Changing a minibinder against NrdR

The target is the transcriptional repressor NrdR from the FCB group, possibly a single domain of it: MKCPQCDQPDTRVIDSRPLTKEIGIRRRRECSACGYRFTTYEYIALSPVLVIKSNGTREEFNREKLMHSIQLSCTKRPVSLKTIQNITLEIEQKIEQLGLSEVKSSFIGEEVIHRLRQIDKVAYIRFASVYHEFKDVTEFKEEIKVLEENA

The starting binder is: GLEAYLRRNAFGLIKVNYRENGSSERRPLYAVIDANGNILYISEEEYRELARKYRRRYFRDMDGSEEEAREFLRILARMPAFRRELRRRARQ

In silico complex, binder last:
Amino acid sequence: MKCPQCDQPDTRVIDSRPLTKEIGIRRRRECSACGYRFTTYEYIALSPVLVIKSNGTREEFNREKLMHSIQLSCTKRPVSLKTIQNITLEIEQKIEQLGLSEVKSSFIGEEVIHRLRQIDKVAYIRFASVYHEFKDVTEFKEEIKVLEENA
Amino acid sequence: GLEAYLRRNAFGLIKVNYRENGSSERRPLYAVIDANGNILYISEEEYRELARKYRRRYFRDMDGSEEEAREFLRILARMPAFRRELRRRARQ
């Protein structure tokens, strides 16, 4: 760990103690280069699942972000907030059941599409049109035709 | 075996990614900590197998030595608050 005073990377732990009110430890550290002493607070966290975006970048799975994206596709549709929340929860649970540290955004997108297709065809097409730019325009055109016939 | 024990006991799966001073690379340390304060260090393959079956996974990224990572886990395993957290999650 880098020293906050001189920025040298060689610091050592001189004392470690458990925190009293939180799940974590407090450490005293000393820089080998300049002798500066400082305190670090160190915690354990539940593992986040990382989402691999289509451009190869990674971000943490965020339940609220997923729910908001579904809500946008359901704008002015007869789809309750409770239904949207249930879809979000089911997808989160499925991701957790995989036990993987990373999932592709395409997996999450397919899970949303599968569920919206059963609930509201307009919401499904709205979501799919934004999402499927990564796949095949022909498939989107076919789904749009089905929606137009049923509208 | 290990799975039979884990099915009867509250526990957490732990991954600590540590980076030694001067290293450009983080290295993983995998462990199981139960609510009785026991620590079992496991291989990556064992961790992946258990992580497919159990959602009680914890992590920490840190700059420091493997010994600092192991000490962190020893202190964590002795904390009553962490043991209570493990028991609470075992009921979910």

All structures and binding outcomes here are computational predictions, and none has been measured.

1. What does p.Arg60Val/p.Glu71Arg do to the starting binder? Result: it ranks worse. In the starting design, strand residue Arg60 forms a salt bridge with target Glu42, while helical Glu71 pairs with target Arg27 and hydrogen-bonds to Ser16. The changes remove these complementary charges, but the mutant has no reliable pose to show whether that is the cause.

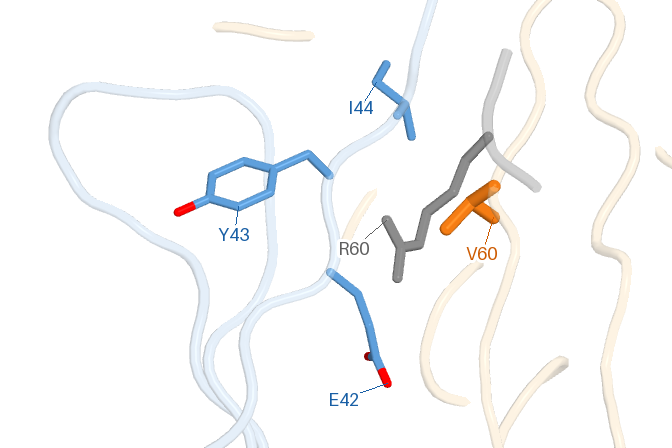
The p.Arg60Val change beside target Glu42, Tyr43 and Ile44, with the old side chain gray, the new one orange and target residues blue. Each close-up shows one of several predicted models, with close polar atoms joined by dashes; the text goes by what most predictions agree on, which may be fewer bonds.

2. How does p.Tyr58Arg/p.Phe59Trp compare with the starting design? Result: computed binding goes down. The original aromatic strand residues cover target Ile44 through Pro48, and Phe59 pairs its backbone with target Ala45. The mutant cannot be placed confidently. A charge or a larger ring may fit this mostly nonpolar stretch poorly.

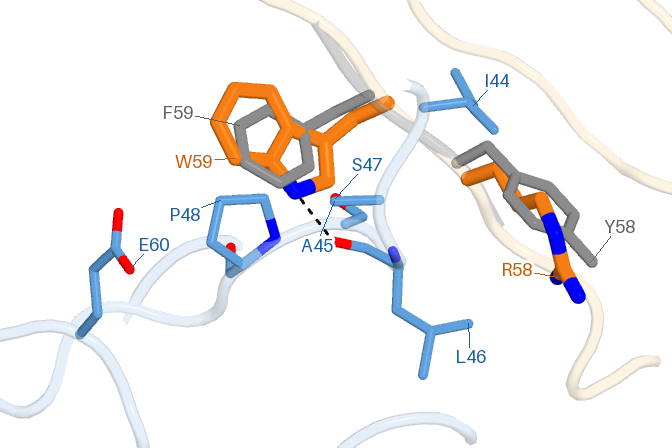
The p.Tyr58Arg/p.Phe59Trp changes, with target Ile44 through Pro48.

3. What happens with p.Arg60Leu/p.Glu68Lys? Result: predicted affinity is about unchanged, so the starting design remains the current lead. Leu60 still rests against target Glu42, and helical Lys68 keeps the packing on target Val13 and a backbone hydrogen bond to Arg27. The salt bridges to target Glu42 and Arg29 disappear, suggesting that neither is essential.

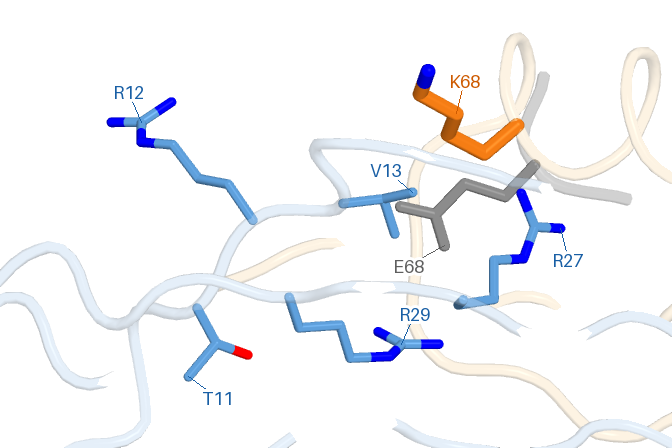
The p.Glu68Lys change near target Val13, Arg27 and Arg29.

4. How does p.Arg52Glu/p.Leu76Lys fare? Result: it ranks far worse, with no dependable pose. Binder loop residue Arg52 only grazes the target around Gly99, whereas helical Leu76 packs against target Ile44. Putting charged lysine into that hydrophobic contact is a plausible cost, although the charge reversal at 52 may contribute.

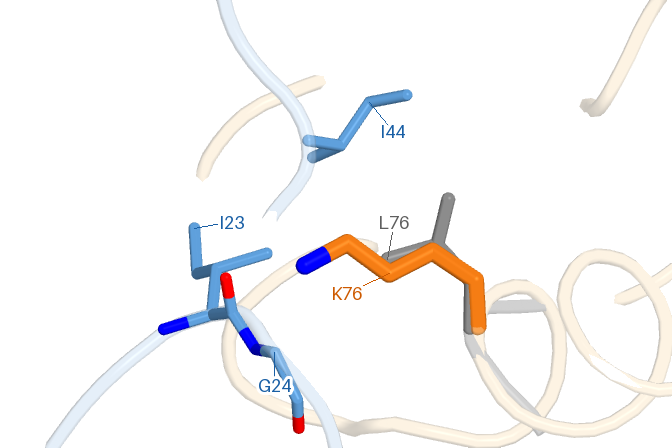
The p.Leu76Lys change overlaid on the earlier design's pose, near target Ile23, Gly24 and Ile44.

5. What is the effect of p.Ala51Gly/p.Arg57Gln? Result: predicted affinity increases, and this mutant becomes the current lead. Helical position 51 has little target contact either way. On the binder strand, Gln57 keeps the backbone pairing with target Ser47 but gives up arginine's bonds to Glu96, Gly99 and Leu100. Binder Arg55 takes over the salt bridge to target Glu96, so removing a competing arginine may help, though neither change is tested alone.

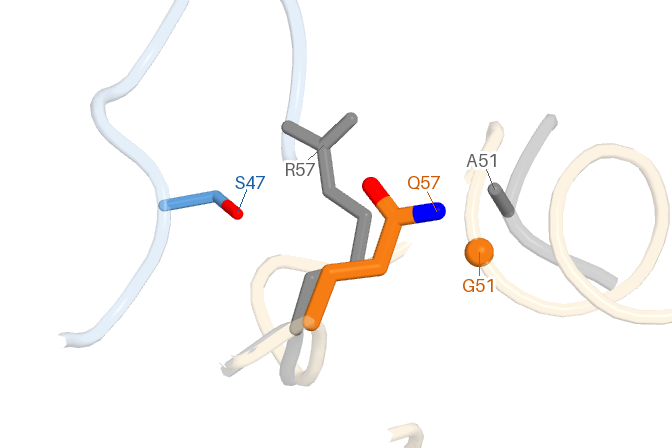
The p.Ala51Gly/p.Arg57Gln changes and target Ser47, with the old binder superimposed on the new pose.

6. Where does p.Arg55Asn/p.Tyr58Leu rank against the current lead? Result: far worse. In the lead, loop residue Arg55 packs on target Leu46 and Val49, hydrogen-bonds with Ser47 and Gly99, and bridges to Glu96. Short, neutral asparagine probably cannot span this network, and leucine lacks the broad ring that binder Tyr58 lays over target Ile44 through Leu46. The mutant's placement is uncertain.

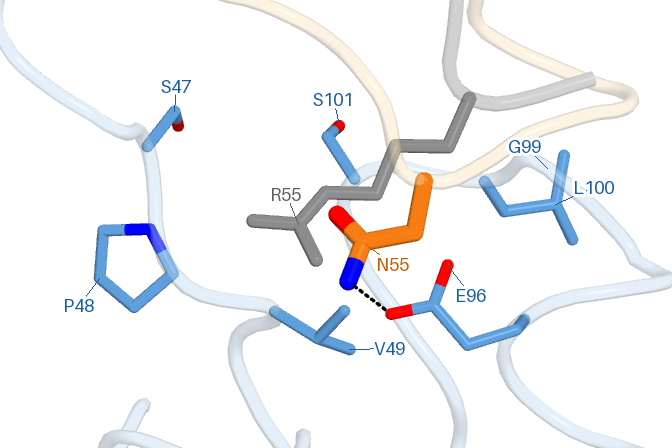
The p.Arg55Asn change among target Ser47, Val49, Glu96 and Gly99.

7. What follows from p.Phe72Tyr/p.Met79Tyr? Result: computed binding goes down sharply, and no convincing pose emerges. In the lead, helical Phe72 sits on target Ile25, Glu42 and Ile44, while loop residue Met79 meets target Pro18, Ile23 and Gly24. These largely nonpolar sites may lack room or hydrogen-bond partners for tyrosine.

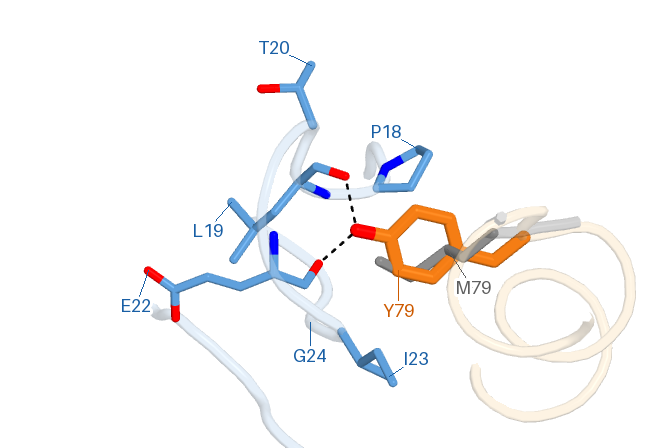
The p.Met79Tyr change beside target Pro18, Ile23 and Gly24.

8. What does p.Arg60Val/p.Glu71Arg do in the current lead? Result: it ranks better and becomes the new lead. Val60, a good strand former, trades the salt bridge for packing on target Glu42 and Tyr43, and binder Met62 also reaches Glu42. Arg71 loses the pairing with target Arg27 and only brushes Ser16. The same changes rank worse in mutant 1, so their effect evidently depends on the surrounding sequence.

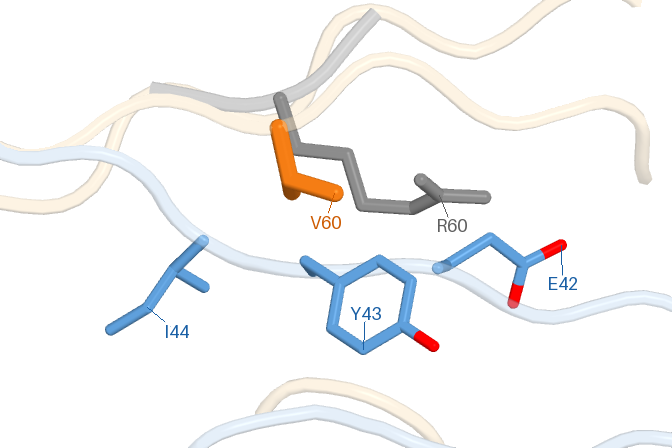
The p.Arg60Val change next to target Glu42, Tyr43 and Ile44.

9. How does the lead respond to p.Tyr54Asn/p.Arg89Trp? Result: predicted affinity decreases greatly. Asn54 loses the packing of the loop tyrosine on target Leu100, and neighboring binder Lys53 loses its backbone bonds to target Ser101. Helical Trp89 cannot replace arginine's salt bridge with target Glu96. Either change could account for the drop.

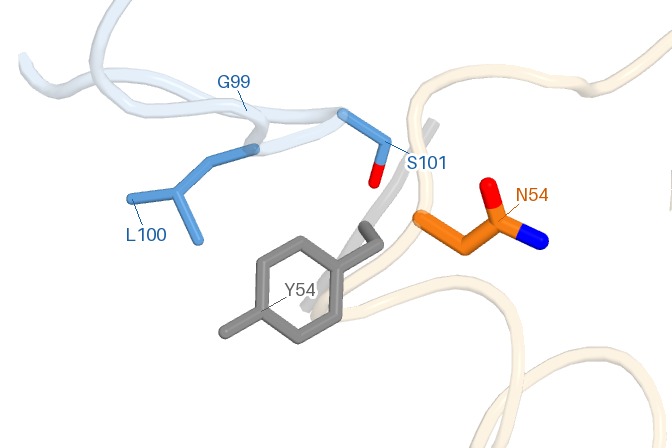
The p.Tyr54Asn change by target Gly99, Leu100 and Ser101.

10. What comes of p.Asp63Ser/p.Glu68Lys? Result: the mutant ranks worse. Strand residue Asp63 packs on target Met1 and bonds through its backbone to Arg29, while serine hardly reaches either. Lys68 loses its hold on target Val13 and Arg27. Acidic residues may suit this arginine-rich patch, although mutant 3 tolerates Lys68 with Asp63 still present.

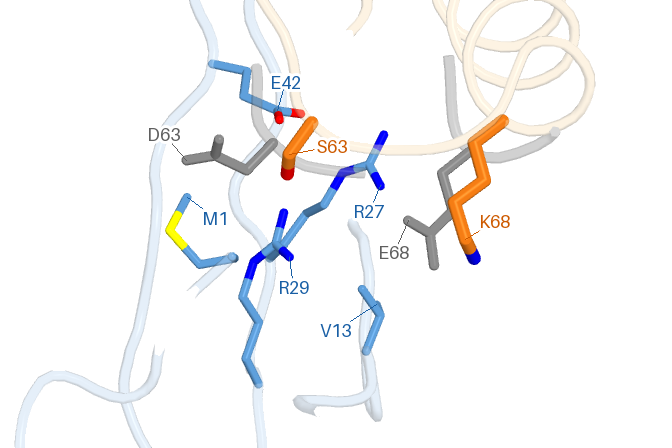
The p.Asp63Ser/p.Glu68Lys changes near target Met1, Val13, Arg27 and Arg29.

11. How does p.Arg55Glu/p.Gln57Phe compare? Result: computed binding goes down steeply, leaving no trustworthy pose. Glutamate replaces the well-connected binder Arg55 and would be expected to repel target Glu96. Phenylalanine might also disturb the backbone pairing between binder position 57 and target Ser47.

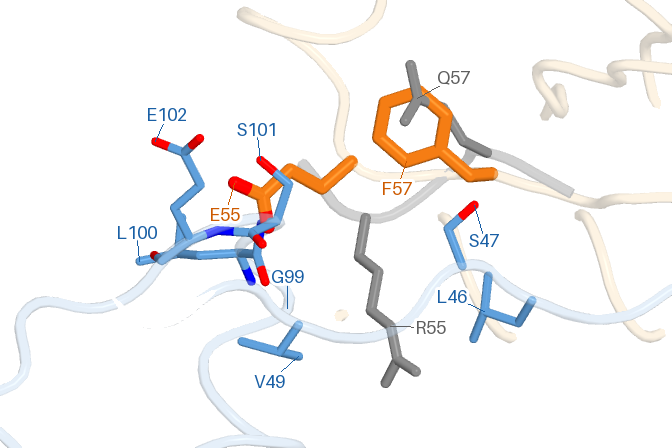
The p.Arg55Glu/p.Gln57Phe changes laid onto the earlier design's pose, near target Leu46, Ser47, Val49 and Gly99.

12. What does p.Lys53Arg/p.Leu76Phe do? Result: it ranks far worse. Arg53 preserves the loop's backbone bonds to target Ser101. Phe76 keeps leucine's contact with target Ile44 and extends to Ile23, Gly24 and Ile25. Binder Met62 and Glu68 lose contacts while Asp63 and Phe72 gain some. The larger ring may strain the fit, but the contacts do not clearly explain the drop.

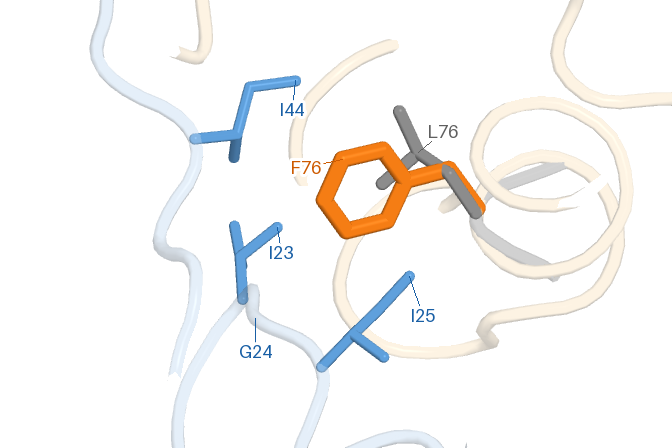
The p.Leu76Phe change against target Ile23, Gly24, Ile25 and Ile44.

13. How does p.Gln57Ala/p.Glu85Ser fare? Result: there is a large decrease in predicted affinity. Ala57 retains the backbone bonds to target Ser47, but helical Ser85 scarcely reaches target Ile23, which glutamate packs against. Binder Arg55 also loses touch with target Ser101. These modest losses leave the size of the effect unexplained.

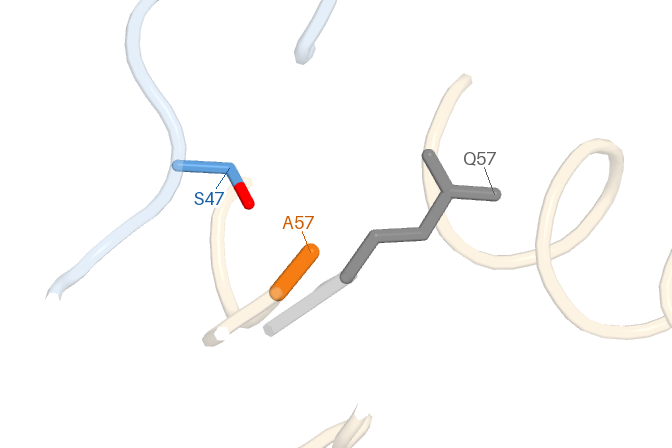
The p.Gln57Ala change opposite target Ser47.

14. What is the outcome of p.Tyr58Leu/p.Phe59Leu? Result: computed binding goes far down, and the pose is unresolved. Both strand positions stay hydrophobic but lose the rings that cover target Ile44 through Ser47. Together with mutants 2 and 6, this suggests that side-chain shape matters here, although every test involves paired changes.

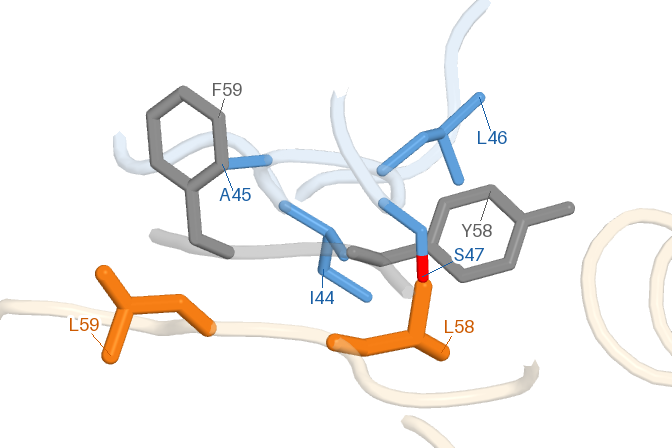
The p.Tyr58Leu/p.Phe59Leu changes along target Ile44 through Ser47.

15. Where does p.Glu68Asp/p.Arg71Glu rank? Result: better, making it the current lead. Asp68 keeps glutamate's contacts with target Val13 and Arg27. Returning binder position 71 to glutamate restores the hydrogen bond to target Ser16 and the salt bridge to Arg27, and binder Phe72 again packs on target Glu42. The restored charge pairing is a likely contributor, which hints that mutant 8 gains from Val60 rather than Arg71.

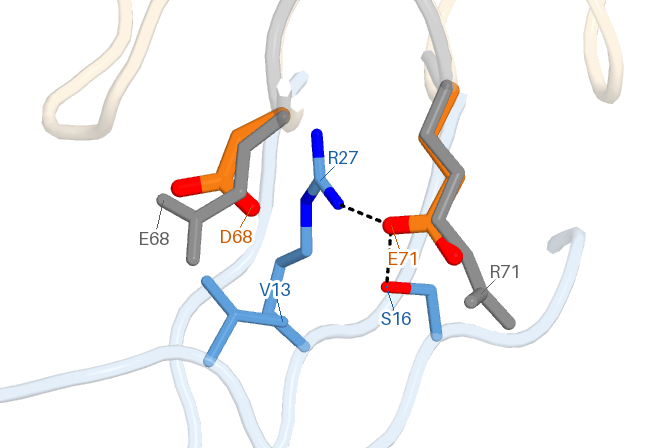
The p.Glu68Asp/p.Arg71Glu changes facing target Val13, Ser16 and Arg27.

16. What happens with p.Arg52Asn/p.Phe72Val? Result: predicted affinity decreases markedly. Asn52 makes no lasting contact, whereas the lead's Arg52 bonds through its backbone to target Ser101. The binder adopts a different pose, with Val72 on target Ile125 rather than Ile25 and Glu42. Valine may be too small to fill the original site.

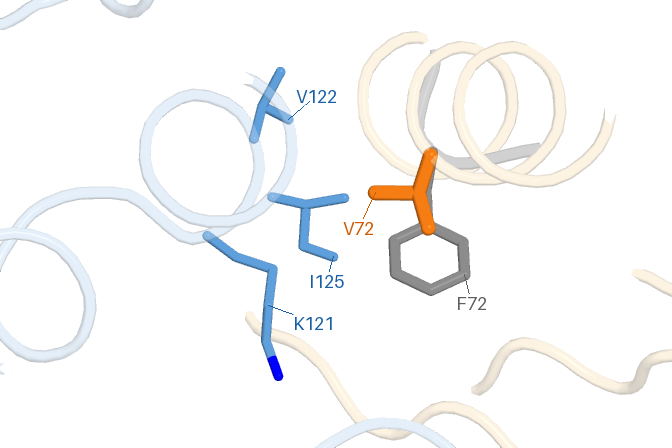
The p.Phe72Val change near target Lys121, Val122 and Ile125, with the old binder superimposed on the new pose.

The best design overall is mutant 15, which ranks far better than the start and has a confidently predicted interface. It carries p.Ala51Gly/p.Arg57Gln/p.Arg60Val/p.Glu68Asp, with the original glutamate back at position 71.

Its sequence is: GLEAYLRRNAFGLIKVNYRENGSSERRPLYAVIDANGNILYISEEEYRELGRKYRRQYFVDMDGSEEDAREFLRILARMPAFRRELRRRARQ

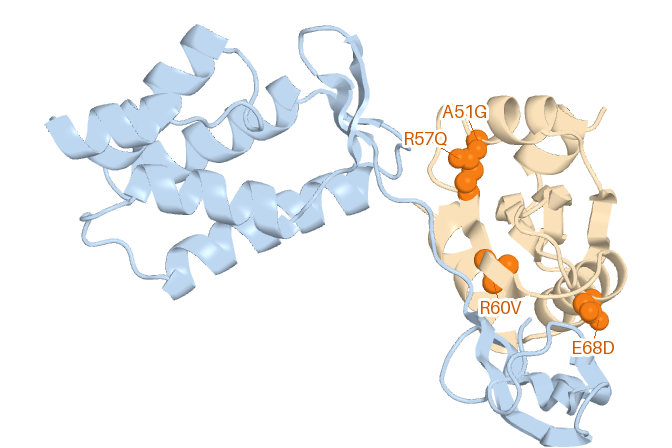
The final complex, with the target pale blue, the binder pale orange and side chains that differ from the start as orange spheres.

For this target, the predictions favor a binder strand that pairs with target Ala45 and Ser47, carrying Gln57, aromatic Tyr58 and Phe59, and a compact Val60 against target Glu42. In the preceding binder loop, they favor Tyr54 on target Leu100 and a long, positive Arg55 reaching Glu96, which binder Arg89 also meets.

The target's nonpolar patch of Pro18, Ile23, Ile25 and Ile44 appears to suit binder Phe72, Leu76 and Met79, with Glu85 alongside. Near target Arg27 and Arg29, the predictions favor acidic binder residues at 63, 68 and 71, with Glu71 forming the salt bridge.

They argue against shortening or reversing the charge of binder Arg55, replacing the aromatics at 58 and 59, and adding charge to or resizing the hydrophobic side chains at 72, 76 and 79. Because every mutant combines changes, each single-position preference remains an inference.